Engineer: The target is a bacterial TPM domain-containing protein: MANRSSVPRKFFSRDEQQRIVAAIHAAEQRTSGEIRFHVERDVPKGEPSGGDPYLRARELFGRMGMHATGERNGVLVYLAVRARRFAIVGDEELHRRVGDGFWQDVAALMAARFAADDFAGGIEAGIARIGEKLREHFPHRDDDANELSDDISFGDQPTD

The starting minibinder is: MKVEFVEIKESEDGYIKKFTFLLENEKGVVRELELARPNKKKDKLAVVLVNVEGWPELLEDMSVEEIEEFLRKLFRKAAELNQ

Predicted structure:
Amino acid sequence: MANRSSVPRKFFSRDEQQRIVAAIHAAEQRTSGEIRFHVERDVPKGEPSGGDPYLRARELFGRMGMHATGERNGVLVYLAVRARRFAIVGDEELHRRVGDGFWQDVAALMAARFAADDFAGGIEAGIARIGEKLREHFPHRDDDANELSDDISFGDQPTD
Amino acid sequence: MKVEFVEIKESEDGYIKKFTFLLENEKGVVRELELARPNKKKDKLAVVLVNVEGWPELLEDMSVEEIEEFLRKLFRKAAELNQ
């Protein structure tokens, strides 16, 4: 790990943030699926997550309304930059179609790049791989407009 | 690289199982890896990485491609341990 800031908004440089946002935009082309990326310092220790990054990511998935896709194909990528932990949460229908092996493969490619201190590259690669499966299983027309925000979600706001 | 399986734990709400491995390279660098996998009933996926900070030292002689393949094999082994 390089000497990266543990402040979520500073962990990625502005160029890295732009790369990630662009990767989300590209991955959501030609699909009804939605991908969000959430970054926070540490996993909150209070209820309901109790310090568990998966439970935190699942909580955020619900709060961000990601179950509201009509085809149950939303994906949340979660990173706690100080805790050095990440999670991927896929909604029911996408998970049913891709199976466990897919999520393991995405986690491995991300972790490998994180280990090489290439966090932005890991996020980009993971998002791109998810986008491939979304296009395969939930295709839409090439020119369908998607007006949903792809901005990175930062957890330096007070918890609700 | 030496891999030792340490334990499996279920999350308190039963949604995931967490697998802990101890990894040691030839230079004696030791790191703990924690993986989380969803229970089948919920059809959600999570992956937890316990400590990435020491990983450049643990994995210093491996390419990104070699690291990725190693982790894929490790994640598949976690599935085999989930009897």
């Amino acid at each position: 790990m390089a000497n990266r800031s543990s402040v979520p908004r500073k962990f990625f440089s502005r160029d890295e943030q732009q790369r990630i946002v662009a990767a989300i935009h590209a991955a959501e082309q030609r699909t009804s699926g939605e991908i969000r990326f959430h970054v926070e310092r540490d996993v909150p220790k209070g209820e309901p997550s109790g310090g568990d990054p998966y439970l935190r990511a699942r909580e955020l998935f619900g709060r961000m309304g990601m179950h509201a896709t009509g085809e149950r194909n939303g994906v949340l990528v979660y990173l706690a930059v100080r805790a050095r932990r990440f999670a991927i949460v896929g909604d029911e229908e996408l998970h049913r179609r891709v199976g466990d092996g897919f999520w393991q493969d995405v986690a491995a490619l991300m972790a490998a790049r994180f280990a090489a201190d290439d966090f932005a590259g890991g996020i980009e690669a993971g998002i791109a791989r998810i986008g491939e499966k979304l296009r395969e299983h939930f295709p839409h027309r090439d020119d369908d407009a998607n007006e949903l925000s792809d901005d990175i979600s930062f957890g330096d706001q007070p918890t609700d | 690289m030496k891999v030792e399986f340490v334990e499996i734990k279920e999350s308190e709400d039963g949604y995931i199982k967490k697998f802990t491995f101890l990894l040691e390279n030839e230079k004696g660098v030791v790191r703990e890896l924690e993986l989380a996998r969803p229970n089948k009933k919920k059809d959600k996926l999570a992956v937890v990485l316990v400590n990435v900070e020491g990983w450049p030292e643990l994995l210093e002689d491996m390419s990104v491609e070699e690291i990725e393949e190693f982790l894929r094999k490790l994640f598949r082994k976690a599935a085999e341990l989930n009897q």

Analyst: Every structure and outcome here reflects a computed view of the interface, not a laboratory measurement.

Engineer: How is the binder swap Asp43→Glu categorised: predicted to enhance affinity, reduce it, or leave it unchanged?

Analyst: Predicted to enhance it. Binder Asp43, in a loop, has no consistent partner, whereas Glu forms a salt bridge with target Arg58 and a hydrogen bond to target Tyr54. Its extra methylene probably brings the same charge within reach. This variant becomes the running best.

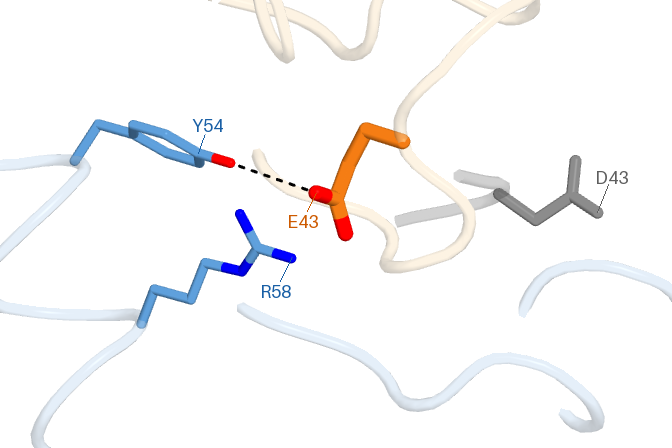
Asp43→Glu near target Tyr54 and Arg58, with the old binder overlaid on the new pose, the old side chain gray, the new one orange and target residues blue. Each close-up shows one of several predicted models, with close polar atoms joined by dashes; some don't hold up in repeat predictions, and the text doesn't count them.

Engineer: Is Glu34→Tyr with Ala46→Thr better, worse, or the same as the running best?

Analyst: Far worse for predicted binding. In the binder's third strand, Tyr34 trades a salt bridge with target Arg85 for a hydrogen bond and packing. In its fourth, Thr46 keeps alanine's contacts with target Gly90, His95 and Trp103. Lost charge pairing or crowding could be responsible.

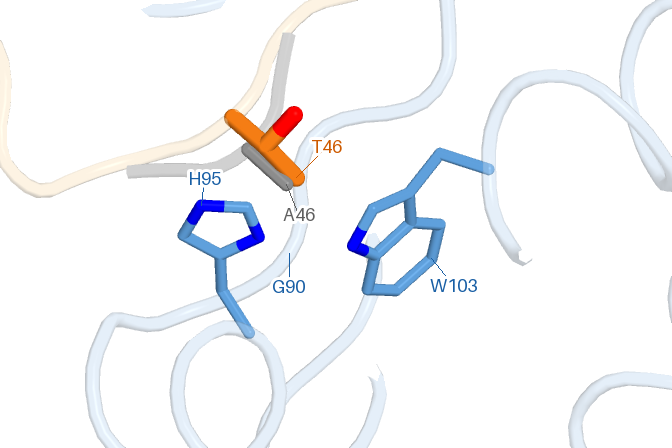
Ala46→Thr beside target Gly90, His95 and Trp103.

Engineer: Is the variant with Leu45→Pro, Ala46→Glu and Arg72→Ile an improvement?

Analyst: No, a predicted step backward. Binder Pro45 only grazes target Val89 and Asp91, where leucine packs, and binder Glu46 brings a like charge near target Asp100. In the binder's second helix, Ile72 touches target Ala108 but gives up the salt bridge to Asp105. Each could contribute.

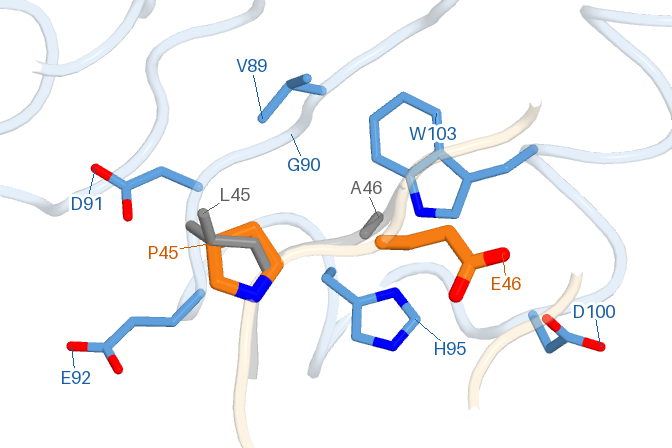
Ala46→Glu and Leu45→Pro, with target Val89, Asp91, His95, Asp100 and Trp103.

Engineer: How would you categorise Pro38→Tyr, Val48→Ile and Leu71→Val together?

Analyst: Affinity-reducing, as modelled. Binder position 38 has no lasting contact either way, and Ile48 keeps valine's partners. The shorter binder Val71 retains target Ala108 but loses Ala111, and binder Glu43 loses its hydrogen bond. The contacts don't single out a cause.

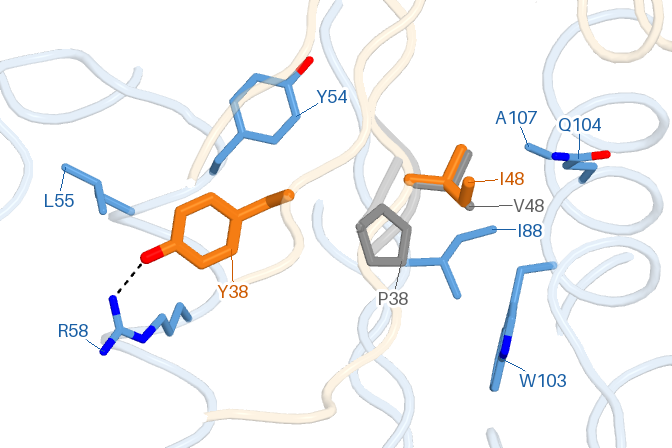
Val48→Ile and Pro38→Tyr, with target Tyr54, Ile88, Trp103 and Ala107.

Engineer: Does Asp13→His come out better, worse, or the same?

Analyst: About the same in predicted binding. This binder loop residue goes from brushing target Tyr54 and Leu55 to resting against both and hydrogen-bonding to Asp52. The added contacts bring no clear benefit, so the swap isn't kept.

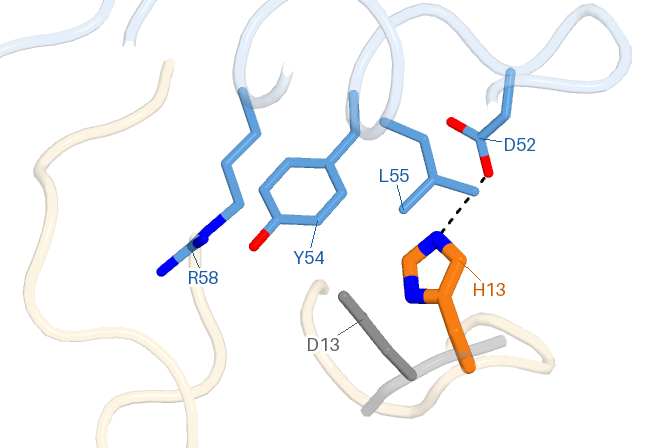
Asp13→His among target Asp52, Tyr54, Leu55 and Arg58.

Engineer: Do Val48→Phe, Leu49→Gly and Arg72→Lys improve on the running best?

Analyst: Yes, a predicted improvement, and all three carry forward. Binder Phe48 keeps the backbone pairing with target Ile88 and the contact with Trp103, leaving Ala107 and reaching His95, Asp100 and Gln104. Binder Gly49 sheds most of leucine's packing, and Lys72 touches target Asp105 without the salt bridge. The ring's broader coverage plausibly outweighs those losses, though it isn't tested alone.

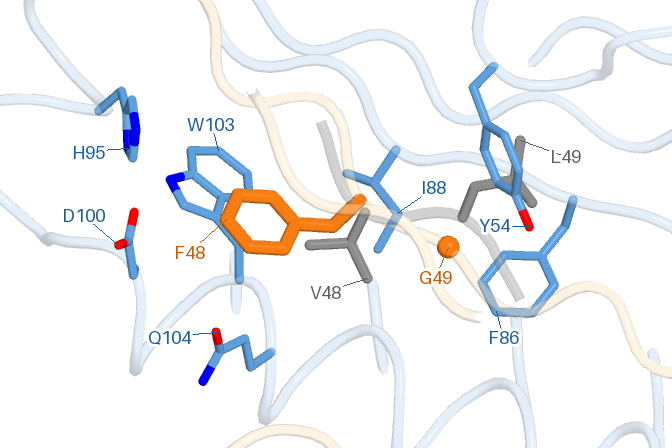
Val48→Phe and Leu49→Gly, with target Tyr54, Ile88, His95, Asp100, Trp103 and Gln104.

Engineer: Which category fits Leu45→Asn with Glu68→Phe?

Analyst: Predicted affinity-neutral, so neither stays. Binder Asn45 exchanges nonpolar contacts with target Phe61 and Val89 for a hydrogen bond to the Glu92 backbone. Binder Phe68 still lies against target Ala108 and Leu109 but loses the salt bridge to Arg113. A new bridge from binder Asp13 to target Arg58 may help compensate.

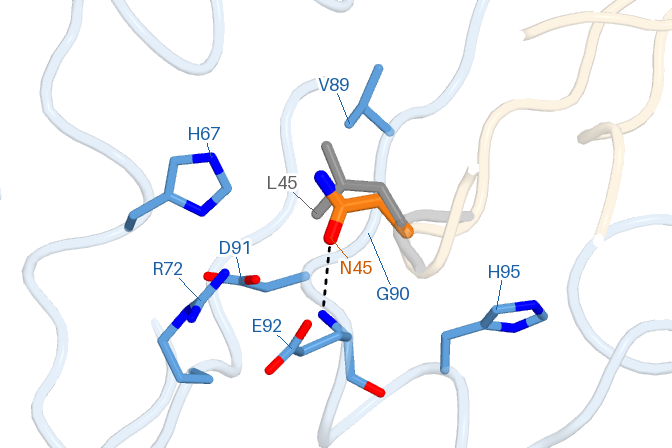
Leu45→Asn near target Val89, Asp91 and Glu92.

Engineer: Is Glu43→Val with Ala79→Arg better, worse, or the same?

Analyst: Worse, by prediction. Binder Val43 has no charge to pair with target Arg58 and loses that contact. Binder position 79, in the second helix, hardly engages the target with either side chain, so the missing salt bridge is the likelier cause.

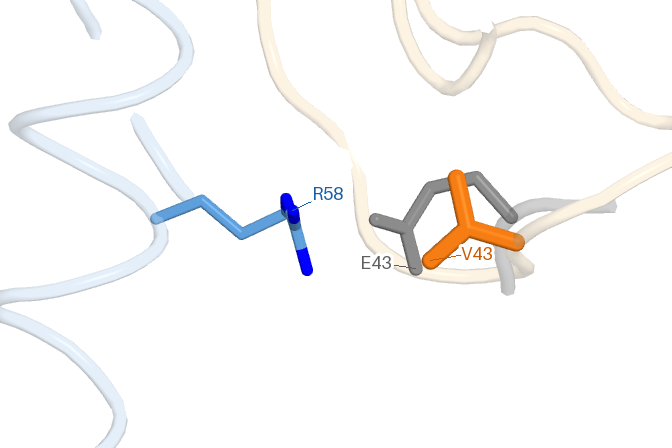
Glu43→Val, with target Arg58.

Engineer: Are Ala46→Val, Val47→Ile and Phe48→Val an improvement?

Analyst: No, they are expected to weaken binding. Along the binder's fourth strand, Val46 keeps alanine's partners and Ile47 adds target Arg58, but Val48 no longer reaches target His95, Asp100 or Gln104. That fits a need for reach at 48, although bulk at 46 may also hurt.

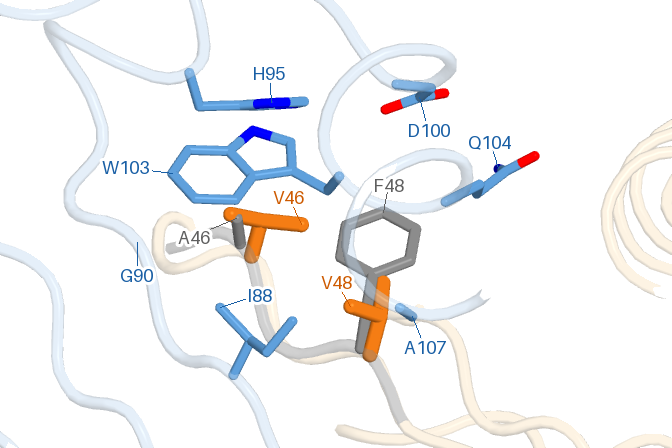
Phe48→Val and Ala46→Val, with target Gly90, His95, Asp100, Trp103 and Gln104.

Engineer: Categorise Ala36→Ile, Arg37→Val and Ala46→Val.

Analyst: Predicted affinity-reducing. Binder Ile36 still meets target Tyr54, and binder Val46 keeps its neighbours. Val37, in the binder's third strand, loses arginine's salt bridge to target Asp100 and hydrogen bond to Gln104. Binder Glu43 also parts from target Arg58, so lost polar pairing is a reasonable explanation.

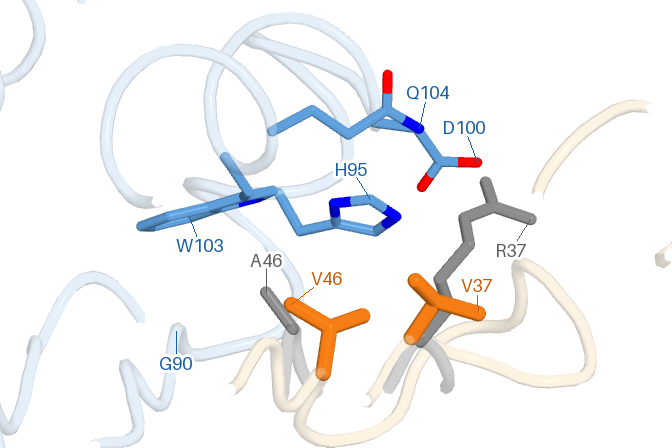
Ala46→Val and Arg37→Val, with target Gly90, His95, Asp100, Trp103 and Gln104.

Engineer: Is Val52→Tyr with Trp55→Leu better, worse, or the same?

Analyst: Better in predicted binding, and both join the running best. Binder Val52 has no stable contact beforehand. From that loop, tyrosine nestles among target Leu79, Arg84, Arg85, Phe86, Phe114 and Phe119, adding a backbone hydrogen bond to Arg84. Leu55, in the binder's first helix, keeps target Ala115 but loses Ala111. Filling the aromatic-rich pocket probably matters most, though the swaps come together.

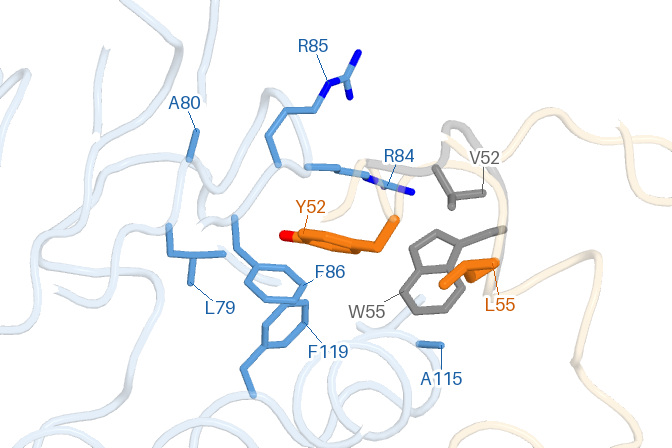
Val52→Tyr and Trp55→Leu, old binder overlaid on the new pose, with target Leu79, Arg84, Phe86, Ala115 and Phe119.

Engineer: Does Ser11→Asn improve on the running best?

Analyst: No, it's predicted to be on par. Both small polar side chains touch target Leu55 from a binder loop, and serine stays.

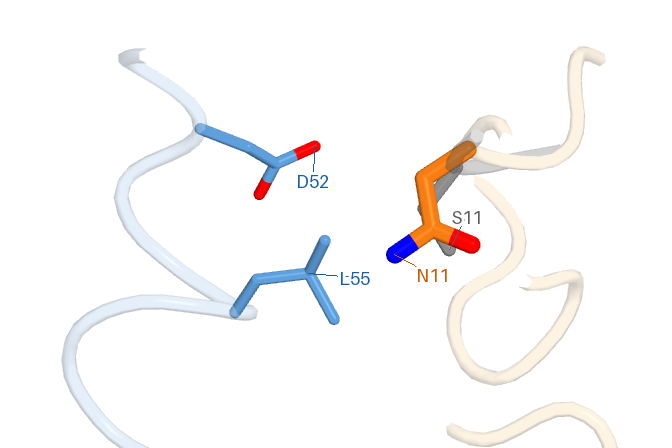
Ser11→Asn near target Asp52 and Leu55.

Engineer: Where does Lys40→His with Val50→Trp fall?

Analyst: It reduces computed affinity. The binder's loop residue 40 loses its salt bridge to target Asp100. Binder Trp50 keeps target Phe86 and Ala111, adding packing and a hydrogen bond at Ala107. The lost charge may outweigh that, or the large ring may fit awkwardly.

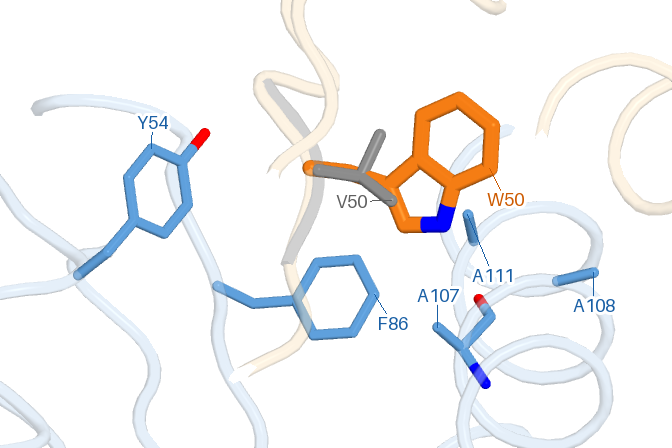
Val50→Trp beside target Phe86, Ala107 and Ala111.

Engineer: Are Ala46→Tyr, Val50→Ile and Asn51→Glu better, worse, or the same?

Analyst: Worse, as modelled. In the binder's fourth strand, Tyr46 gains target Glu92 but stops packing against Gly90 and Trp103. Binder Ile50 loses backbone pairing with target Phe86, and binder Glu51 loses the hydrogen bond to target Arg85. The bulkier strand seems to sit less well.

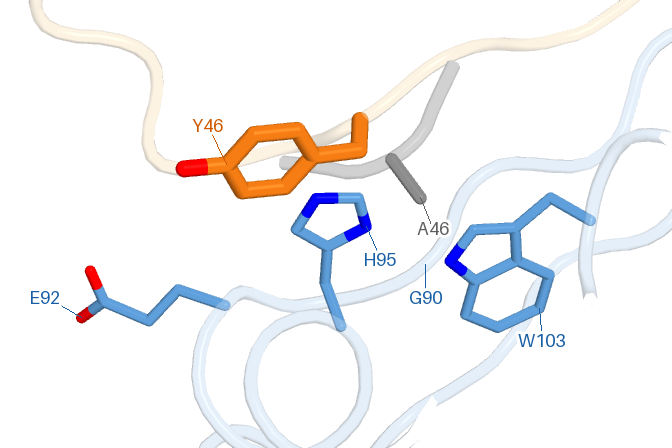
Ala46→Tyr, with target Gly90, Glu92, His95 and Trp103.

Engineer: Is Pro56→Lys an improvement?

Analyst: No, predicted binding is about level, so proline stays. In the binder's first helix, lysine trades packing against target Met1 and Ala115 for a salt bridge with Asp117, apparently an even exchange.

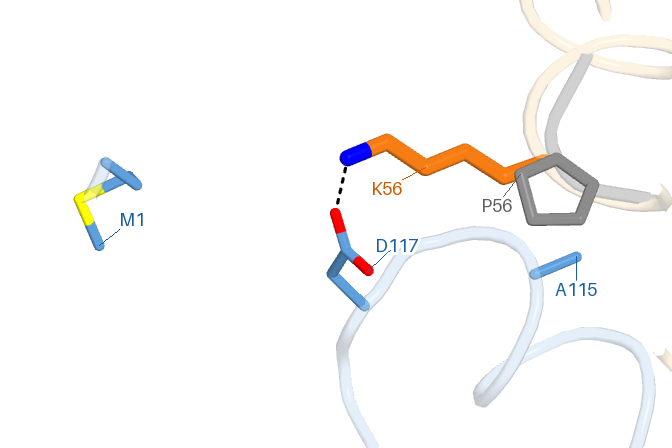
Pro56→Lys near target Met1, Ala115 and Asp117.

Engineer: How do you categorise Lys18→Met, Phe48→Met and Leu71→Val?

Analyst: Affinity-neutral by prediction, and none is kept. Binder Met18 loses the salt bridge to target Asp52, while binder Val71 loses target Ala111 and Ala112. Binder Met48 misses target His95 but still reaches Asp100, Trp103 and Gln104, suggesting that a long, flexible nonpolar chain can stand in for the ring.

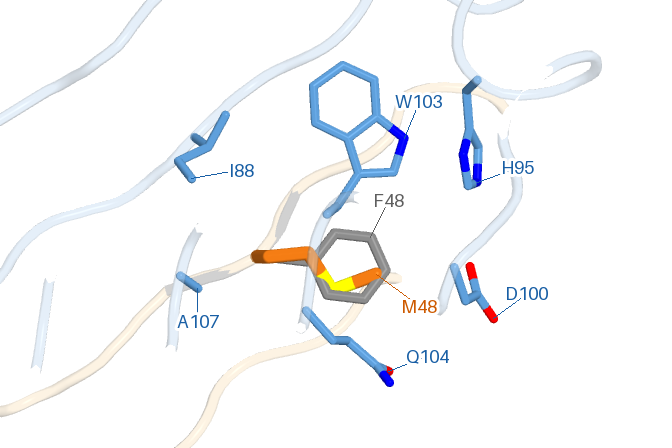
Phe48→Met, with target Ile88, His95, Asp100, Trp103 and Gln104.

Engineer: Is the variant with Ile16→Leu, Val47→Ala and Val50→Asn better, worse, or the same?

Analyst: Far worse in predicted binding. Binder Leu16 keeps target Tyr54 and Leu55, but binder Ala47 loses target Tyr54 and Val89. Binder Asn50 keeps target Phe86 and gains a hydrogen bond with Tyr54, yet loses Ala111. Thinner packing and a polar amide in a nonpolar site could both be costly.

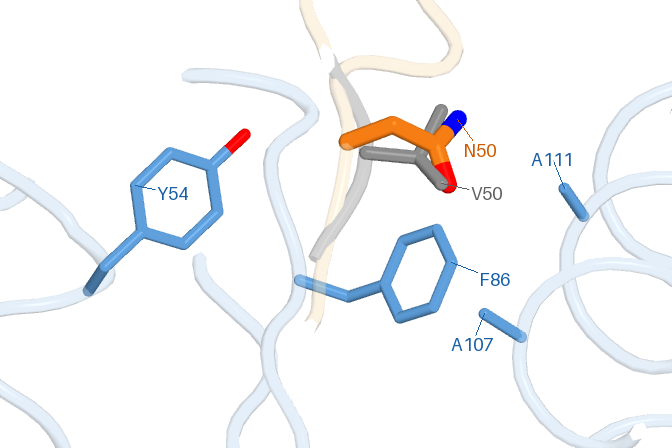
Val50→Asn, with target Tyr54, Phe86, Ala107 and Ala111.

Engineer: Which design ranks highest overall?

Analyst: The one carrying Asp43→Glu, Val48→Phe, Leu49→Gly, Val52→Tyr, Trp55→Leu and Arg72→Lys, predicted to bind far better than the start: MKVEFVEIKESEDGYIKKFTFLLENEKGVVRELELARPNKKKEKLAVFGVNYEGLPELLEDMSVEEIEEFLKKLFRKAAELNQ

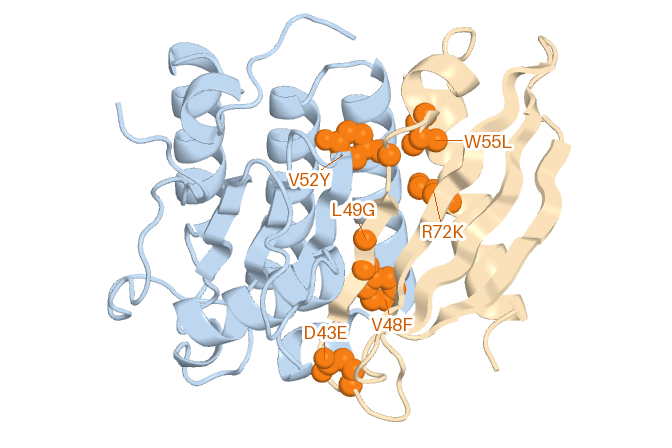
The whole final complex, target pale blue and binder pale orange, with side chains that differ from the start as orange spheres.

Engineer: What does this target want from a binder?

Analyst: The predictions favor a strand whose positions 46, 48 and 50 pair with the backbone of target Gly90, Ile88 and Phe86, beside a helix lying on target Ala107, Ala108, Ala111 and Ala112. On the binder, they favor alanine at 46, valines at 47 and 50, a far-reaching nonpolar side chain at 48, and tyrosine at 52 to fill the pocket. Around that core, they favor complementary charges: binder Glu43 for target Arg58, and binder Arg37 and Lys40 for target Asp100.

They argue against enlarging binder position 46, shrinking 47, putting bulky or polar residues at 50, or removing those charges. Apart from Glu43, these preferences are inferred from combined swaps, so each is less certain individually.